A helical minibinder against a Bacteroidia acyl carrier protein

The binder covered a mostly helical face of this acyl carrier protein, where exposed aromatic side chains lie between charged residues and short loops. Its first helix ran across that face, with a loop and the second helix closing around one end.

Target sequence: MKYIENKFSRIFRYMGIFDHEIYSKASFKKDYEFNDFQFACLVFYIEKYFNVNISPEDYIHLDTVENTIEFVHCKLK

Starting 75-residue binder: SKEEAKEKIKEVWEKYKKKIREKLAPFLDALEEEGVSLTQPDRSAFKELQKEVEELLKKAREAIAEILEEAAAEQ

Backbone model:
Amino acid sequence: MKYIENKFSRIFRYMGIFDHEIYSKASFKKDYEFNDFQFACLVFYIEKYFNVNISPEDYIHLDTVENTIEFVHCKLK
Amino acid sequence: SKEEAKEKIKEVWEKYKKKIREKLAPFLDALEEEGVSLTQPDRSAFKELQKEVEELLKKAREAIAEILEEAAAEQ
Repeated sequence: MKYIENKFSRIFRYMGIFDHEIYSKASFKKDYEFNDFQFACLVFYIEKYFNVNISPEDYIHLDTVENTIEFVHCKLK
Repeated sequence: SKEEAKEKIKEVWEKYKKKIREKLAPFLDALEEEGVSLTQPDRSAFKELQKEVEELLKKAREAIAEILEEAAAEQ
């Protein structure tokens, strides 16, 4: 858990989201106002740092901070 | 069939994802090296990259829509 959360904190900093702005319920689209390009960059960092593959059907799970972290946790099991 | 469409969609997505990753990697790796974030000052190179990636995503969506349309026509 802390391993995954620490890597996400690093990813979010690259995305321009500071630690104090990070909330479990935060929506990337609504709260951080991500466009398609920013979301593509987020997926790039997740795939790179966790060595996972994100398929089209997975994108529905990547709506909030908590759901995205949980998705990665499930992928790494 | 439905299973054939899912397989084609996966192949199309992986093709476009590879192209997108190839365009993103040099830029994002350079940002990591510099210790800067994506919300740093607006740059012409950044805007050009954004346009290229968004066009690839559009092409991927169009190709997937075509596969789904063909699958529906077979029903």

All structures and effects described here were computed by modelling the complex, and none was measured. The starting design served as the current lead until a variant displaced it.

The first variant carried Q50E, in the binder's second helix, where the glutamine rested against target F37. Predicted affinity was essentially unchanged, and the mutation was set aside. The glutamate still met F37 and added a hydrogen bond to target N35, apparently worth little.

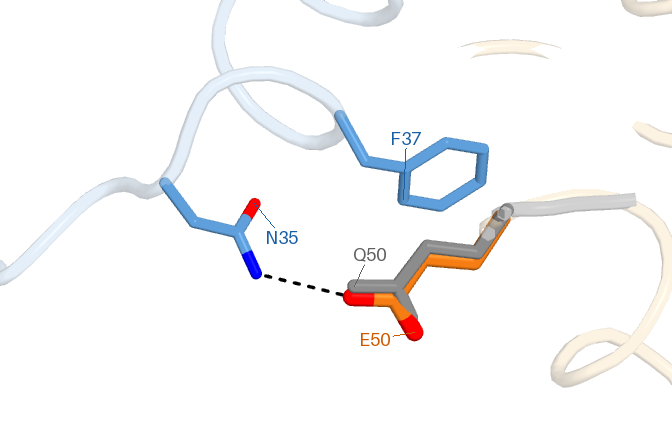
Q50E beside target N35 and F37, with the old side chain gray, the new one orange and target residues blue. In every panel, a dashed line is a polar contact in that particular model; the description keeps to bonds found in a majority of the models.

Q50R was then paired with L57Q, whose leucine lay against target D36 farther along that helix. The pair came out level in the prediction and was not kept. R50 maintained the F37 contact, while Q57 stayed on D36 and hydrogen-bonded to its backbone. Position 50 seemed indifferent to charge, perhaps because each side chain offered the ring a similar aliphatic stem.

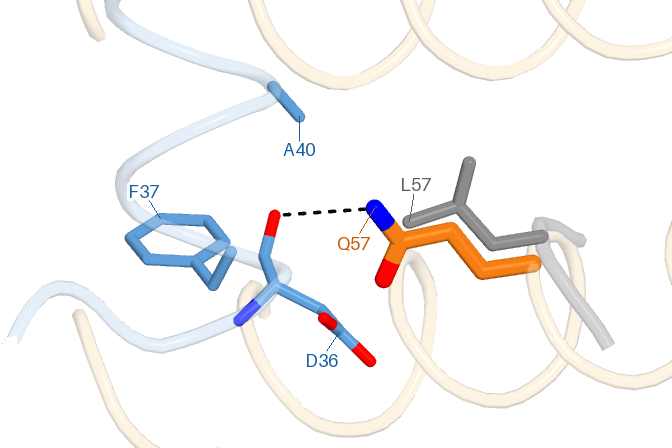
L57Q with target D36, F37 and A40.

In the first helix, E32F replaced a glutamate that touched target Y14 and Y45, formed a salt bridge with K48 and hydrogen-bonded to Y49. This was a poorer predicted binder and was dropped. The ring lay against Y45 and Y49 but could make neither polar interaction, the likely cost. Elsewhere, binder L38 replaced S37 against target Y14, and binder W13 lost its hydrogen bond to the target's I54 backbone.

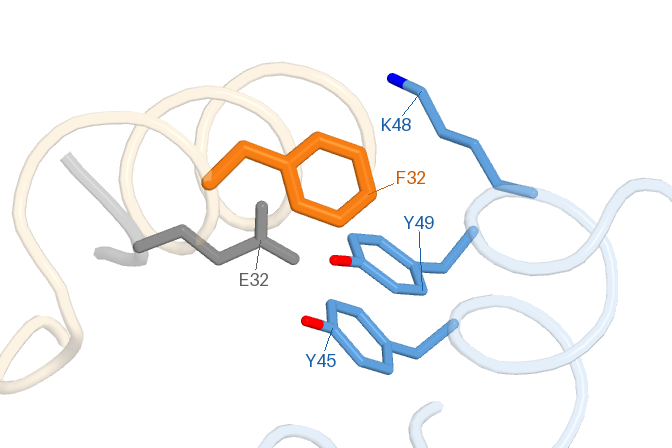
E32F with target Y45, K48 and Y49, the old binder overlaid on the new pose.

E14Q neutralized a first-helix glutamate that hydrogen-bonded to target N53. The prediction hardly moved, so the current lead stood. Q14 found no lasting partner, suggesting that the bond had been dispensable.

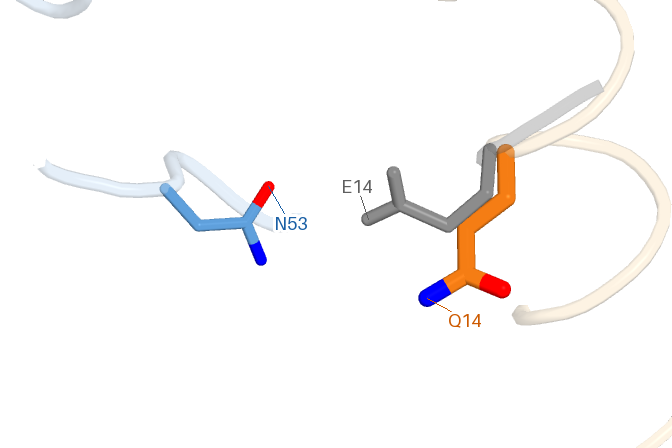
E14Q near target N53.

D29F exchanged another acid in that helix, one paired with target K48, for an aromatic ring. Predicted affinity stayed about the same, and the variant was left behind. F29 only grazed K48. The lost salt bridge may have mattered little because binder E32 also served that lysine.

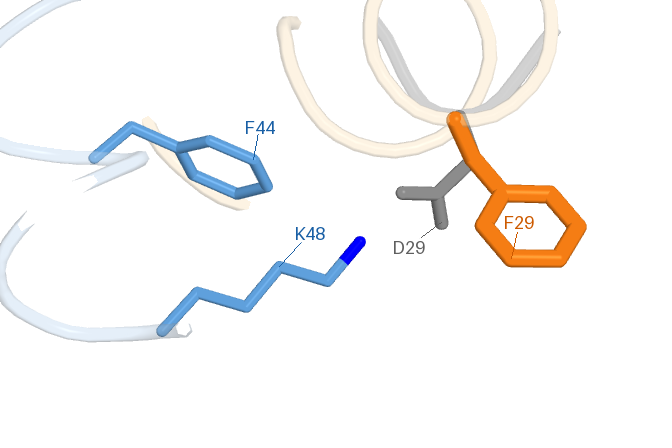
D29F with target F44 and K48.

K17T shortened a first-helix lysine that lay along target E47, formed a salt bridge with it, and hydrogen-bonded to N53 and the I54 backbone. Predicted affinity fell, and the lysine stayed. Threonine reached only target P56, and binder W13 lost its contacts with I54 and Y59. Tying the target's helix to the adjoining loop probably required lysine's length and charged tip.

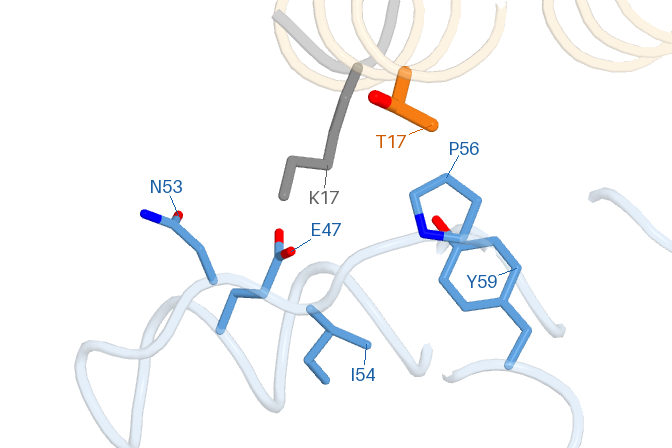
K17T with target E47, N53, I54, P56 and Y59.

The next variant combined E14A, removing the N53 partner again, with L38F in the binder's loop. That leucine nestled against target M15 and C41 and made a main-chain hydrogen bond with Y14. The combination came out behind in the prediction and was discarded. A14 had no steady contact, whereas F38 kept all the leucine's partners. The neutral E14Q result cast suspicion on the bulkier ring, though neither mutation was tested alone.

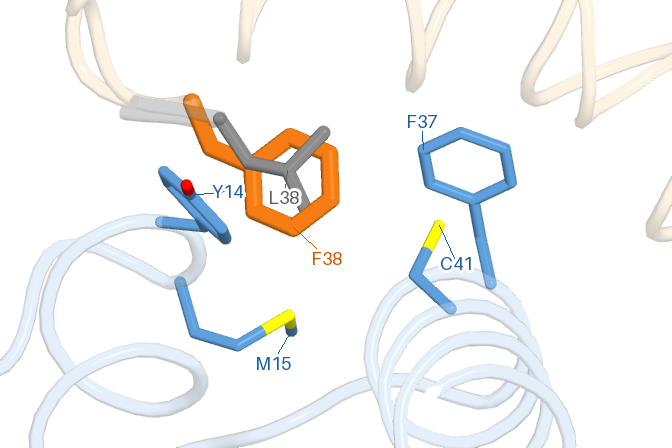
L38F with target Y14, M15, F37 and C41.

L28I altered a first-helix leucine seated among target C41, F44 and Y45, and came with S37K, at a loop serine touching target Y14. Predicted affinity dropped sharply, and neither was retained. The model could no longer place the binder reliably. Isoleucine's branching near the backbone may have spoiled the fit, or the lysine may have been unwelcome near target R13.

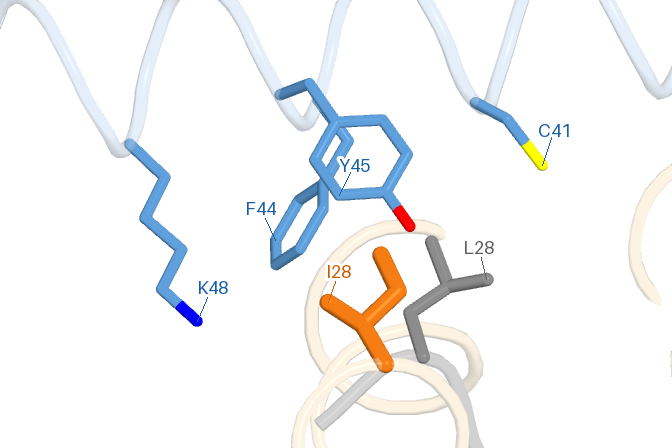
L28I with target C41, F44, Y45 and K48.

L38K, on its own, put a charge where the loop leucine met target M15 and C41. It was a far poorer predicted binder and went no further. No dependable pose emerged, but burying a charge against these nonpolar, sulfur-bearing side chains would plausibly be costly.

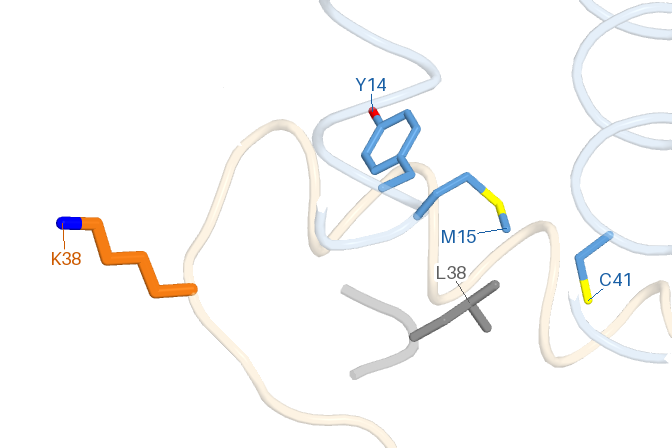
L38K with target Y14, M15 and C41, the variant overlaid on the earlier design's pose.

S37V made the neighboring loop residue, which leaned on target Y14, hydrophobic. It made no appreciable difference to predicted binding and was not adopted. Valine touched target R13 and F18 as well as Y14, so broader contact at this edge evidently brought no advantage.

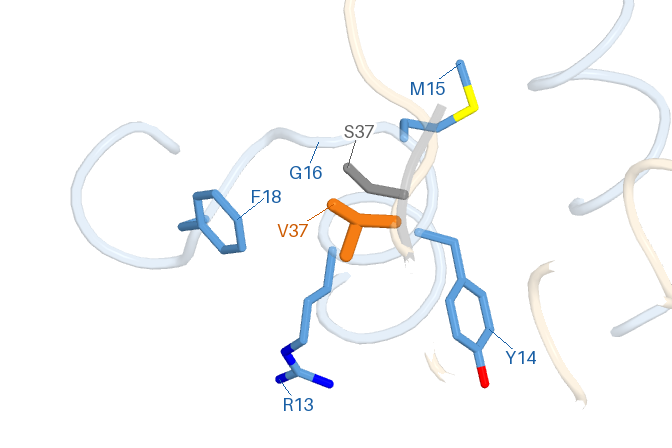
S37V with target R13, Y14, M15, G16 and F18.

L49A trimmed a second-helix leucine that pressed on target F37. The mutation was predicted to impair binding severely and was rejected. The binder's position became uncertain. Binder L24, F46, L49, Q50 and V53 had together surrounded F37, and alanine probably left a gap in that enclosure or weakened the packing between the binder's helices.

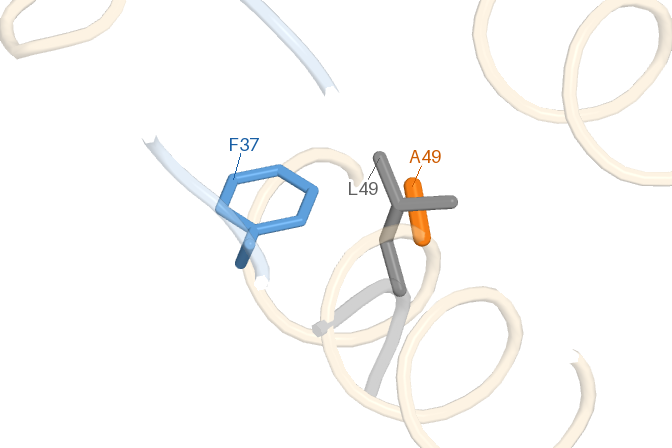
L49A beside target F37.

W13S removed a first-helix tryptophan that covered target S55, P56 and Y59 and hydrogen-bonded to the I54 backbone. Predicted affinity rose, and this variant became the current lead. Serine touched only P56. However, binder E14 gained a hydrogen bond to target S55, and K17 settled against P56, giving up its packing on E47 while keeping the salt bridge. The smaller residue may have let the helix sit more comfortably against the target's loop.

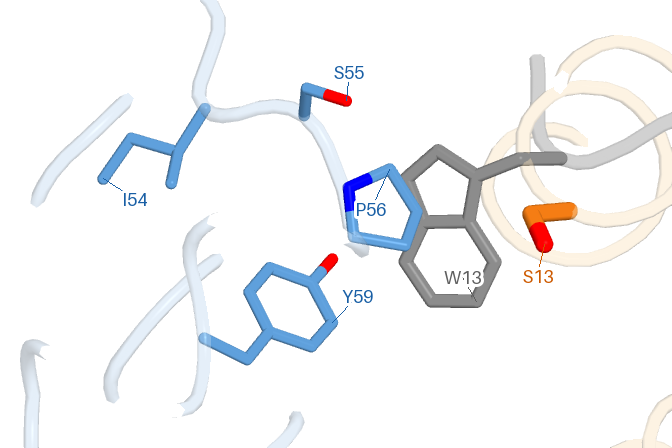
W13S with target I54, S55, P56 and Y59.

S13F put a ring at the same position, where the serine now touched target P56. Predicted affinity was lower than the current lead's, so serine remained. Phenylalanine covered S55, P56 and Y59 much as tryptophan had, and the changes at binder E14 and K17 reversed. Both aromatics thus pointed to bulk as the likely drawback here.

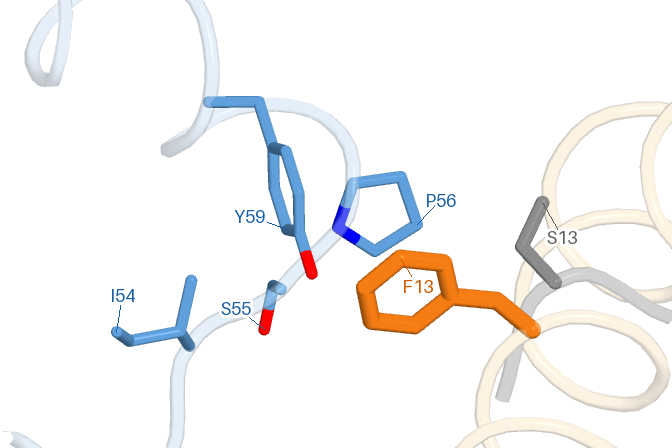
S13F with target I54, S55, P56 and Y59.

L24K and L28F together changed the middle of the first helix, where L24 contacted target F37, A40, C41 and F44, and L28 met C41, F44 and Y45. The variant finished far behind in the prediction and was abandoned. It yielded no trustworthy arrangement of the complex. A buried charge, an oversized ring or both could have disrupted this hydrophobic center.

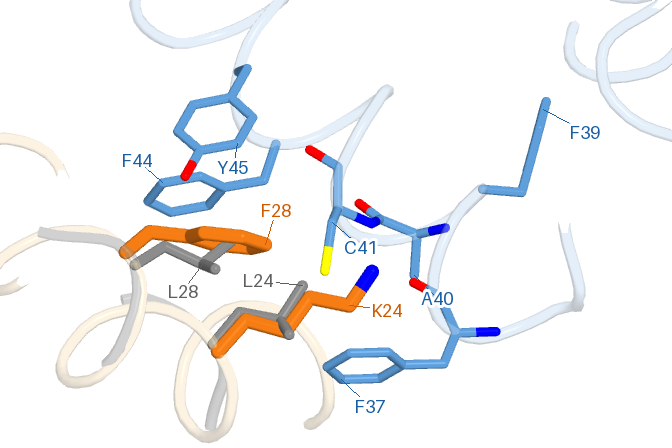
L24K and L28F with target F37, F39, A40, C41, F44 and Y45, the variant overlaid on the earlier design's pose.

R21F replaced a first-helix arginine that lay on target F44 and formed a salt bridge with E47. The result was a better predicted binder, which took over as the current lead. The ring packed against V43, F44 and E47. It probably extended the hydrophobic center, while binder K17 remained available to balance the charge on E47.

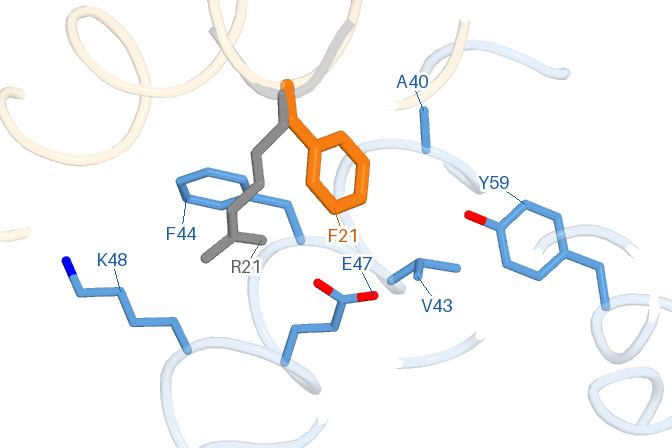
R21F with target A40, V43, F44, E47, K48 and Y59.

In the second helix, R43P changed an arginine with no stable target contact, and L57A shortened the leucine on target D36. The pair was predicted to improve binding, and both were kept. P43 stayed clear of the target, and A57 still touched D36. Binder E54 gained a hydrogen bond to target N35, while the bond from binder E14 to S55 disappeared. Proline may have steadied the start of the helix, or alanine allowed a closer approach, but their contributions could not be separated.

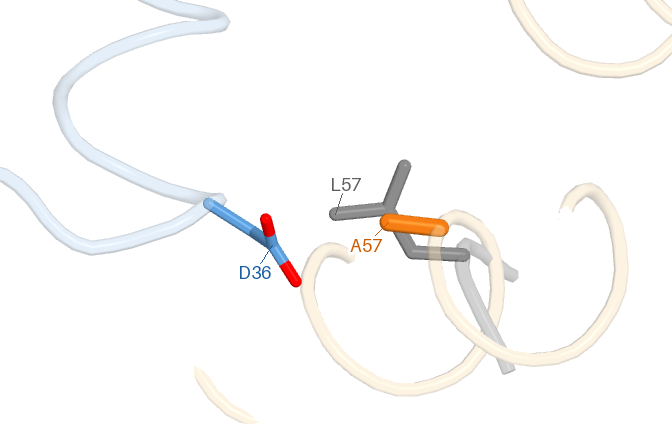
L57A beside target D36.

The best design overall carried W13S, R21F, R43P and L57A. It had a confidently modelled interface and far higher predicted affinity than the starting design.

Final sequence: SKEEAKEKIKEVSEKYKKKIFEKLAPFLDALEEEGVSLTQPDPSAFKELQKEVEELAKKAREAIAEILEEAAAEQ

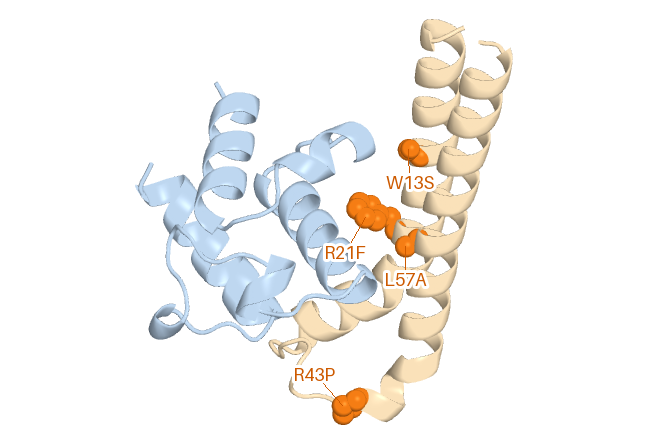
The final complex, with the target pale blue, the binder pale orange and side chains that differ from the start as orange spheres.

For this target, the predictions favor a close hydrophobic fit over M15, F37, C41, F44 and Y45. The binder supplied it with leucines at 24, 28, 38 and 49, though the evidence for 24 and 28 came only from paired mutations, and extended it with phenylalanine at 21. At the margins, they favor lysine at binder position 17 for the target's E47 and adjacent loop, and glutamate at 32 for its K48 and Y49. Position 13 did best with a small residue, and proline at 43 with alanine at 57 was favorable as a pair. Binder positions 14, 29, 37 and 50 tolerated the single substitutions tried. The predictions argue against placing charge in the hydrophobic center, opening a gap beside target F37, or crowding target P56 with an aromatic ring.